# Designing a minibinder against a putative lipoprotein from Desulfobacteraceae

Target, the putative lipoprotein: MNQVINLLKALTEKLYKKNPSELQKIEGRTIESSIDRIFKCPSYEKHKELDFKDSTDAILLGFEPEFKGDRIFAMMYGLYTMIHKSYNNKCELFMLDYLNEQNLYNSARNIEIFVWRLKTRHMTNGRLVILTNSFEDDVKNLSYERIFGKLISLQDTMALIVAGRSGRVIKEVIQIAGMTFFPISI

Starting binder: SLEFLERFLLSEERFRRLFRNPEIRRIFRRYPEFRRLVRAIFENVQEQRRRRGPAFAGSPEIRRYARVFYRAARAFLEDEDDFRLFLRLARQ

The two are predicted to dock like this:
């Protein structure tokens, strides 16, 4: 089961439904086609519309008040490629692959920072850069917070396992990562 | 305090007892991803105990395992009754 990709796809869909004007900034795109563009193996595709930025640079581009493109695409492509970098940009993991605990740990912290930016960053007109809830600070925020909590806990768990193993045996990492990133079939 | 989760993670007996509990089995059927995370965390803790010996049980690392375990339970056990029940049974 492809847990992280499914969580990120669900988050992307929720954000576009809440912020439809972002999708409209690029003619001819749908939620589905934008999702298809975001969630390819990053080593195969770079995006001129993001000035070829990925990872945290693309996330930050999405928060810039002067950015004219699709902010959700920038943020979600950035989030996905950042998480993918924590697995050394591998589209498949092998038994002997080395993973860096610090990169996995840092990715969880960067997801927390992303959540904080979503709640606090505003356009010059005083509106939030991206809307995430319907806004009586209510139970509806729980679905966004639940998605982020799952993402953070997955990356924190992977970091713990890698740190505990010192990279010697990564079978548990491959099994959990296969659950989260790597589909059974291409 | 998460000391009960530290004790739980350090005890193979408690882990096995929890996995035999019918309510825990129901929870794990409902949340199979959480079951996998619990098993992975527990097995990693047991490997650290084996490698480092008794000193691991008092170390800062077991507290980190307990915090990550709690956050996973909080995030994946979406039904509040299931979350409370899981923690109550793990405390026993």
């Amino acid at each position: 089961m492809n847990q992280v990709i499914n969580l990120l796809k669900a988050l992307t869909e929720k954000l576009y439904k809440k912020n439809p004007s972002e999708l409209q900034k690029i003619e001819g795109r749908t939620i589905e086609s934008s999702i298809d563009r975001i969630f390819k193996c990053p080593s195969y595709e770079k995006h001129k519309e993001l000035d070829f930025k990925d990872s945290t640079d693309a996330i930050l581009l999405g928060f810039e008040p002067e950015f004219k493109g699709d902010r959700i695409f920038a943020m979600m492509y950035g989030l996905y490629t950042m998480i993918h970098k924590s697995y050394n940009n591998k589209c498949e993991l092998f038994m002997l692959d080395y993973l860096n605990e610090q990169n996995l740990y840092n990715s969880a912290r960067n997801i927390e920072i992303f959540v904080w930016r979503l709640k606090t960053r505003h356009m010059t007109n005083g509106r939030l850069v991206i809307l995430t809830n319907s806004f009586e600070d209510d139970v509806k925020n729980l679905s966004y917070e639940r998605i982020f909590g799952k993402l953070i806990s997955l990356q924190d768990t992977m970091a713990l396992i890698v740190a505990g193993r010192s990279g010697r045996v990564i079978k548990e990492v491959i099994q959990i990562a296969g659950m989260t990133f790597f589909p059974i079939s291409i | 305090s998460l000391e009960f989760l530290e004790r739980f993670l350090l005890s193979e007996e408690r882990f096995r007892r929890l996995f035999r509990n019918p309510e825990i089995r129901r929870i794990f059927r409902r949340y199979p991803e959480f079951r996998r995370l619990v098993r992975a965390i527990f097995e990693n803790v047991q490997e650290q105990r084996r490698r480092r010996g008794p000193a691991f049980a008092g170390s800062p690392e077991i507290r980190r395992y307990a915090r990550v375990f709690y956050r996973a339970a909080r995030a994946f056990l979406e039904d509040e009754d299931d979350f409370r029940l899981f923690l109550r049974l793990a405390r026993q």

All structures and binding outcomes here are computed rather than measured, reflecting how each mutant's interface fares in prediction.

1. Does E33→M + V68→A undermine what the starting binder already does well against the target? Yes, predicted binding falls sharply. Binder E33 rests against target Q3, while V68, in binder helix 6, fits against target D156, T157 and L160. The mutant cannot be placed reliably on the target. Alanine may be too small to fill valine's space, though either change could be responsible. The starting design remains the running best.

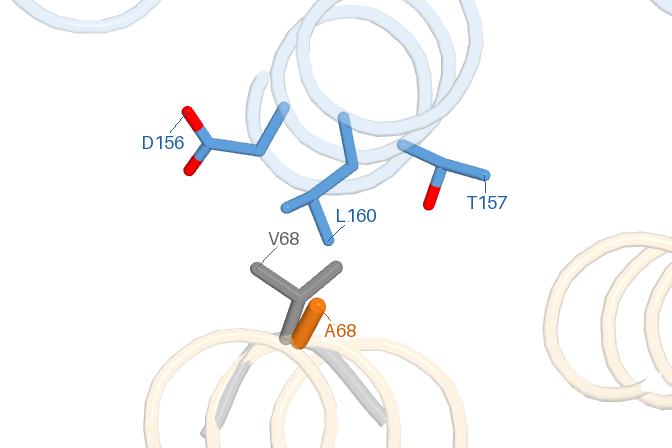
V68→A overlaid on the earlier pose, with the old side chain gray, the new one orange, and target D156, T157 and L160 blue. These views use one predicted model apiece and draw its polar contacts as dashes; the description keeps to bonds found in a majority of the models.

2. How does E3→D + A75→D rate as a modification to binding? Very harmful, the prediction says. Binder E3, in helix 1, has no steady partner, but A75 in helix 6 lies against target G149 and K150. No dependable bound arrangement emerges. A glycine lets a neighboring helix approach closely, so a charged aspartate plausibly lacks both room and water here.

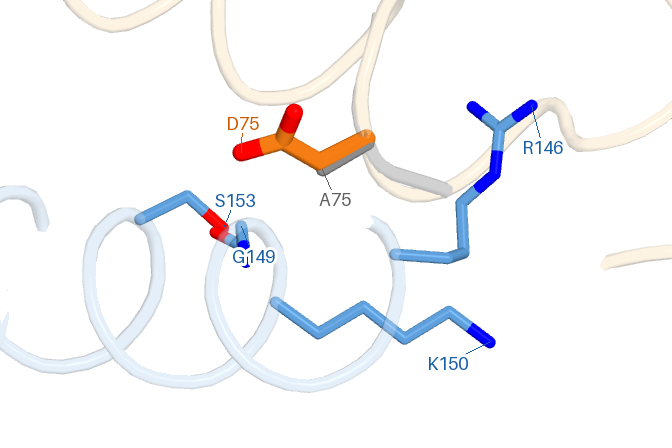
A75→D overlaid on the earlier pose, beside target R146, G149, K150 and S153.

3. Is R74→D + A75→W better, worse, or the same as the running best for binding the target? Far worse, as modelled. Binder R74 makes a backbone hydrogen bond with target R146, next to the close fit of binder A75. The mutant's position is uncertain. Tryptophan probably crowds target G149 and K150, although the charge reversal at binder position 74 may also matter.

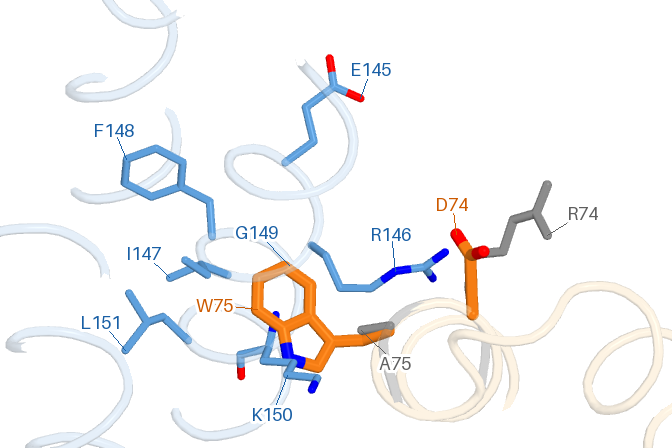
R74→D + A75→W overlaid on the earlier pose, with target residues E145 through L151.

4. Is A75→G + F76→Y + E78→D something I'd regret ordering, binding-wise? Probably; predicted binding gets worse. Binder G75 only grazes the surface that alanine covered. Y76 keeps phenylalanine's contact with target K150 but loses L154, and D78, in the binder's following loop, stays against target R146 but lacks glutamate's salt bridge to K150. The binder also shifts, so the cost cannot be assigned to any single loss.

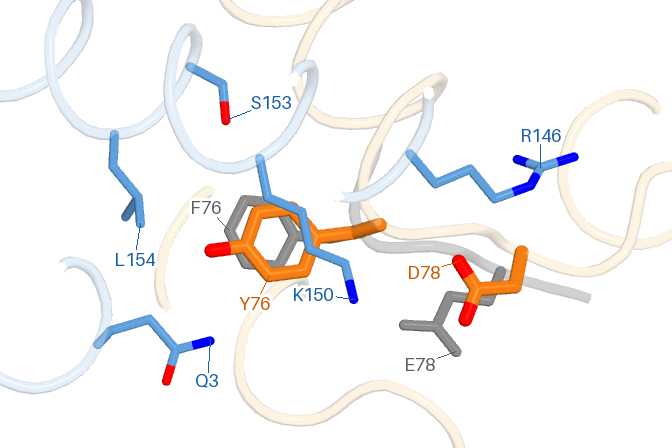
F76→Y + E78→D, with target Q3, R146, K150, S153 and L154.

5. Is L37→Y + R64→Y likely to be harmful to binding? No, it is predicted to be about neutral. In binder helix 4, Y37 gives up leucine's contact with target L154 and hydrogen bonds to T157. In helix 6, Y64 trades a salt bridge with target E101 for contact with Y105 and a hydrogen bond to D156, keeping L160. The binder shifts, and its F76 also leaves target L154. Gains and losses may cancel, and neither change is kept.

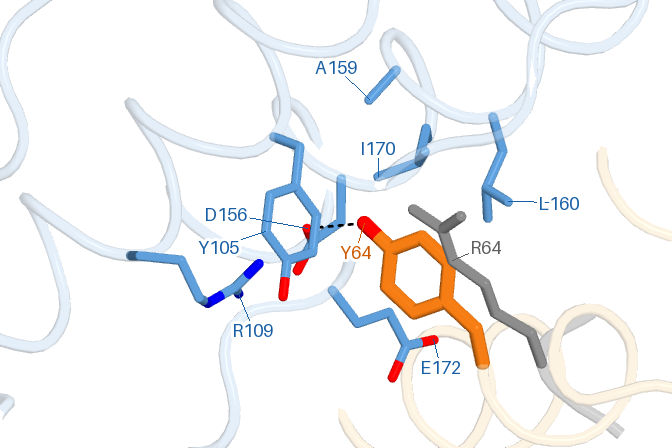
R64→Y, with target residues including Y105, D156, L160 and E172.

6. Is E33→Y + A75→Q + F76→S expected to increase the binder's affinity for the target? No; a large decrease is expected. The original residues meet target Q3, G149, K150 and L154, and the mutant finds no convincing fit. Glutamine adds bulk at binder position 75, while serine removes the aromatic ring that covered target K150 and L154. Either could spoil this end of the interface, and Y33 may contribute.

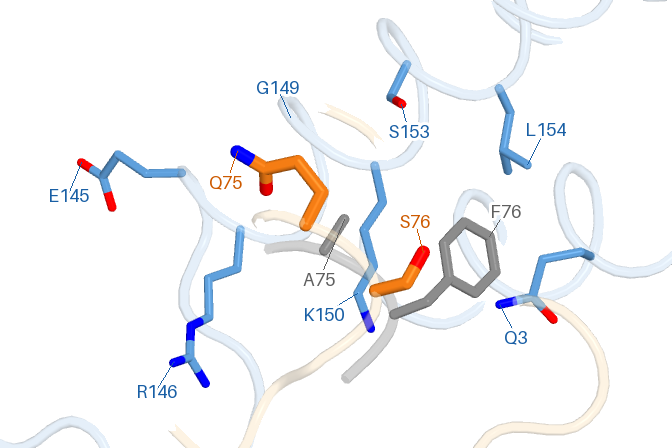
A75→Q + F76→S, with target residues including G149, K150 and L154.

7. Does N44→E + Q48→R undermine what the running best already does well? No, it builds on it, with a large predicted gain. Both changes lie in binder helix 4. E44 keeps asparagine's contact with target I161 and adds a salt bridge to R165. R48 keeps the hydrogen bond to the backbone of target G164 and also lies against that residue. Elsewhere, binder R64 switches its salt bridge from target E101 to E172. Pairing with target R165 is a plausible reason for the gain, but neither change is tested alone. This mutant becomes the running best.

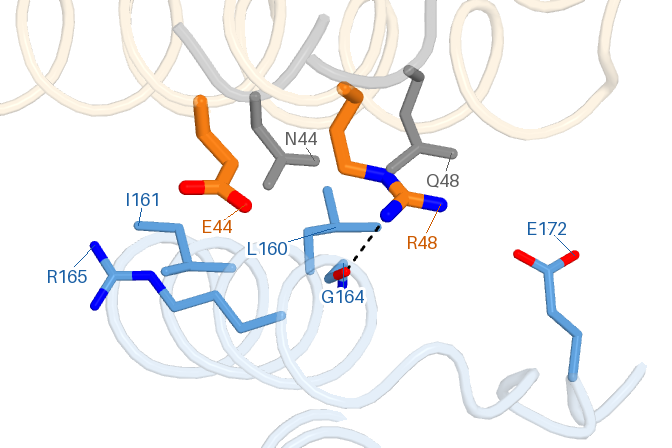
N44→E + Q48→R, with target L160, I161, G164, R165 and E172.

8. How does E44→K + F76→D + E78→I rate as a modification to binding? Strongly harmful, by prediction. In the running best, binder E44 and E78 pair with target R165 and K150, and binder F76 covers target K150 and L154. The mutant has no trustworthy placement. Removing both acids and replacing a hydrophobic ring with a charge probably damages both ends of the interface at once.

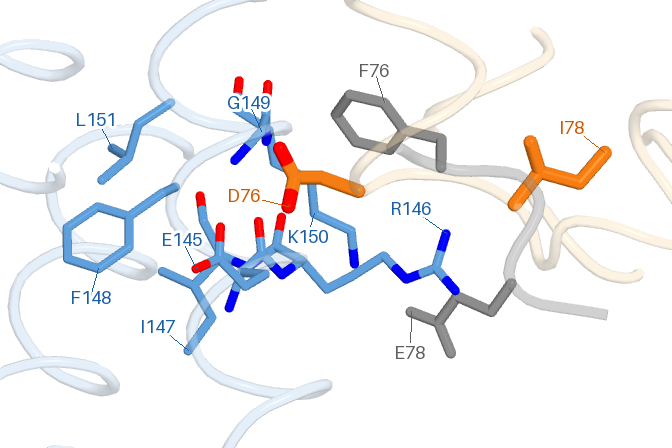
F76→D + E78→I overlaid on the earlier pose, with target residues E145 through L151.

9. Is V68→L + R71→Y better, worse, or the same as the running best? Much worse in predicted binding. Binder V68 nestles against target D156, T157 and L160, and binder R71 sits near the like charge of target R109. Removing that repulsion might seem useful, but no reliable complex results. Leucine may fit valine's space poorly, or tyrosine may be ill suited to the nearby target acids E112 and D156, arginine's partners in the starting design.

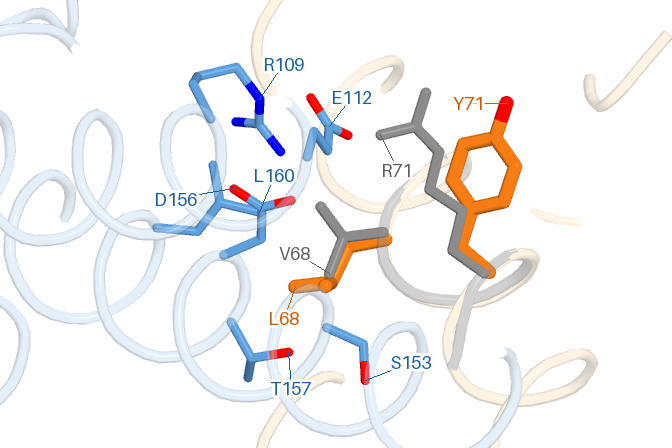
V68→L + R71→Y overlaid on the earlier pose, with target residues including R109, E112, D156 and L160.

10. Would I regret ordering R48→N + E78→D, binding-wise? Probably; modelled binding gets much worse. Binder N48 only brushes target G164 and loses arginine's hydrogen bond to its backbone. Binder D78 keeps the salt bridge to target K150 and adds one to R146, while binder E33 and A75 lose links to target Q3 and R146. Asparagine may simply be too short, though D78 cannot be cleared of blame. An extra salt bridge does not guarantee a better design.

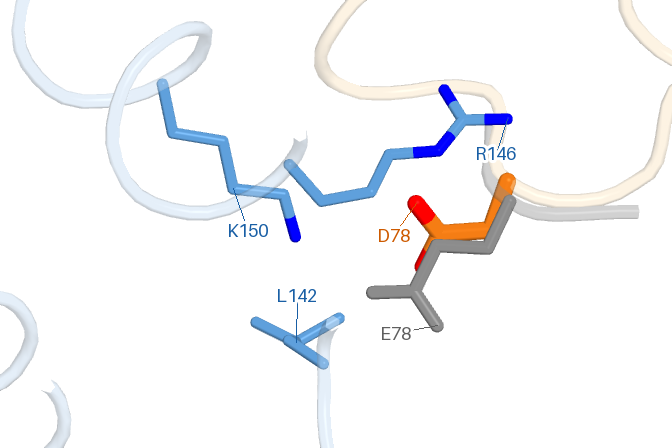
E78→D, with target L142, R146 and K150.

11. Is E33→Q + F76→V likely to be harmful to binding? Yes, it is predicted to be very harmful. Binder E33 touches target Q3, and binder F76 spans target K150 and L154; where their replacements sit is unresolved. Glutamine preserves glutamate's size but not its charge, and valine stays hydrophobic but has far less reach than phenylalanine. Losing that reach is a reasonable, unproven explanation.

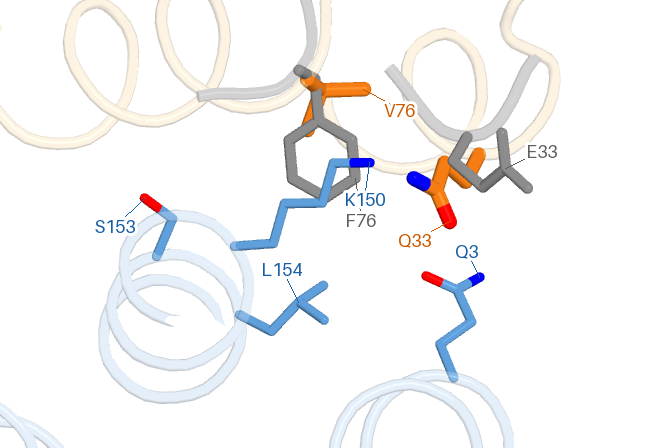
E33→Q + F76→V, with target Q3, K150, S153 and L154.

12. Is I41→H + V68→T + A72→L expected to increase affinity? No; a steep drop is expected. Binder H41 still meets target T157, but T68 loses valine's contact with it, as does the unchanged binder L37. Binder L72 presses against target S153, which alanine hardly reached. Two more polar side chains may weaken the hydrophobic center of the interface, or the larger leucine may disturb its neighbors' fit.

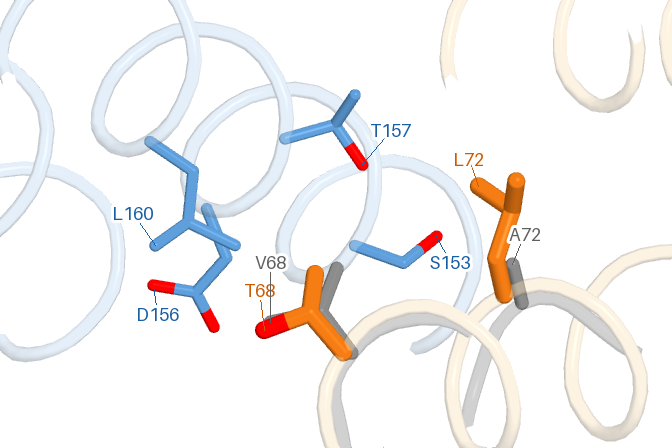
V68→T + A72→L, with target S153, D156, T157 and L160.

13. Does E43→R + R48→Q undermine what the running best already does well? No, it builds on it, and predicted binding improves. The restored binder Q48 holds target G164 as arginine did, backbone hydrogen bond included. Binder position 43, in helix 4, has no steady partner before or after, so the contacts do not explain the gain. A longer-range charge effect is possible, since E43 lay near target E172 in the starting design. This becomes the running best, carrying R43, E44 and Q48.

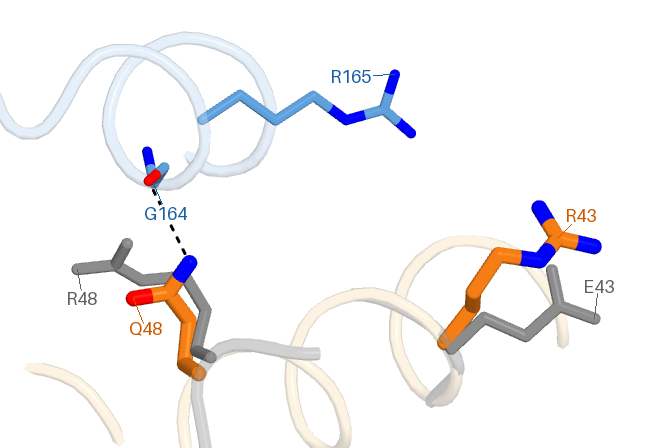
E43→R + R48→Q, with target G164 and R165.

14. How does L37→K + Q46→R rate as a modification to binding? Very harmful, as computed. Binder L37 lies against target L154 and T157, whereas lysine hydrogen bonds to T157 and the backbone of S153. Binder position 46 makes no lasting contact either way, and binder Y65 loses a hydrogen bond to the backbone of target L160. The new bonds probably fail to repay the cost of putting a charge where leucine sat.

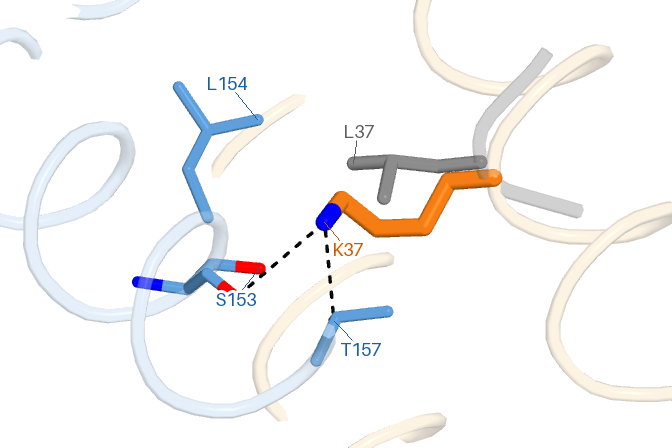
L37→K, with target S153, L154 and T157.

15. Is L37→G + F76→N better, worse, or the same as the running best? Far worse, the prediction says. Binder L37 and F76 converge on target L154 from helices 4 and 6, with F76 also touching target Q3 and K150. The mutant settles into no clear binding position. It probably suffers from losing both hydrophobic side chains, and glycine may also loosen helix 4.

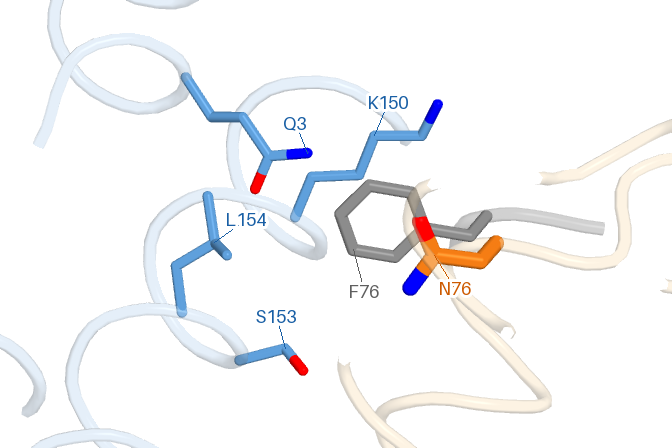
F76→N, with target Q3, K150, S153 and L154.

16. Is R67→Y + R71→F something I'd regret ordering? Probably; predicted binding is much weaker. In helix 6 of the running best, R67 forms a salt bridge with target E172, and R71 with target E112 and D156. Aromatic rings cannot replace those charge pairs, and the mutant cannot be positioned with confidence. This suggests that pairing with the target's acids matters more than avoiding its R109.

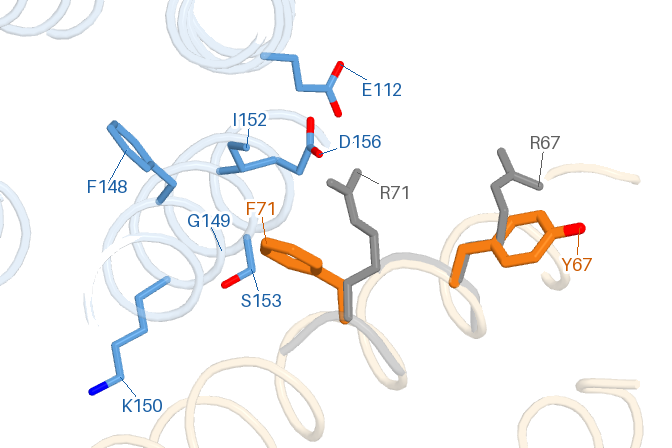
R67→Y + R71→F overlaid on the earlier pose, with target residues including E112, I152, S153 and D156.

17. Is E44→S + R64→Y + A72→N likely to be harmful to binding? No, it is predicted to be beneficial. Binder S44 exchanges glutamate's contacts with target I161 and R165 for a hydrogen bond to the backbone of L160. Binder Y64 gives up a salt bridge to target E172, but lies against Y105, D156, L160 and E172 and hydrogen bonds to D156. Binder N72 hydrogen bonds to target T157, where alanine only skimmed S153. Broader packing and well-placed polar groups may together outweigh the lost charge pairs. Y64 also appeared in the neutral mutant 5, and no one change can claim the gain. All three are kept.

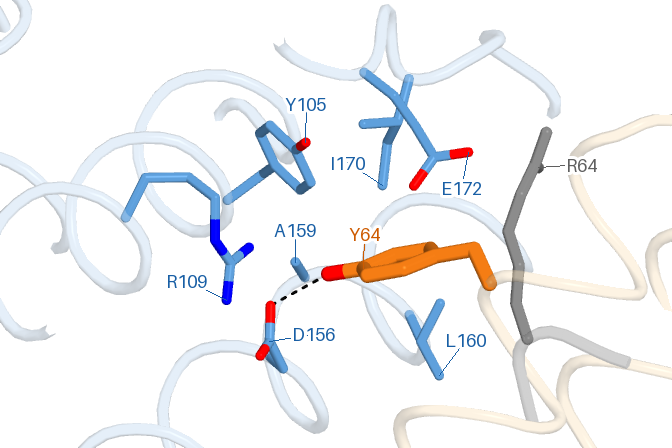
R64→Y, with target residues including Y105, D156, L160 and E172.

Mutant 17 is the overall best. It differs from the start by E43→R + N44→S + R64→Y + A72→N, and is predicted to bind far better, with a confidently modelled interface.

Final binder: SLEFLERFLLSEERFRRLFRNPEIRRIFRRYPEFRRLVRAIFRSVQEQRRRRGPAFAGSPEIRYYARVFYRNARAFLEDEDDFRLFLRLARQ

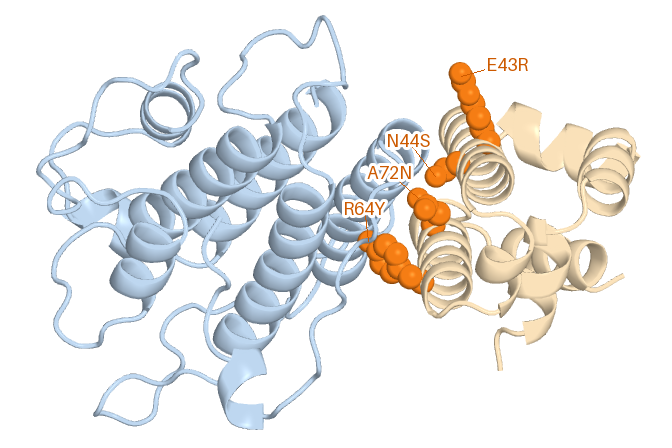
The whole final complex, with the target pale blue, the binder pale orange, and side chains that differ from the start as orange spheres.

The predictions favor a binder that lays two helices along the target's helical stretch from R146 to R165. Hydrophobic side chains appear to anchor it: binder L37 and F76 at target L154, and binder I41, Y65 and V68 around target L160. Binder position 75 seems to need alanine's small size opposite target G149. Because changes always came in groups, these preferences are inferences.

Around that core, the predictions favor arginines at binder positions 67 and 71 for target E172, E112 and D156, and glutamate at binder position 78 for target K150. Binder position 48 suits glutamine or arginine, long enough to hydrogen bond to the target backbone near G164, as binder R51 does. Binder S44, Y64 and N72 are favored as a set, bonding to the target's L160 backbone, D156 and T157 respectively, although E44 also features in improved designs. The predictions argue against placing charges in the hydrophobic core, resizing binder positions 68 or 75, replacing F76, or trading R67 and R71 for aromatic rings.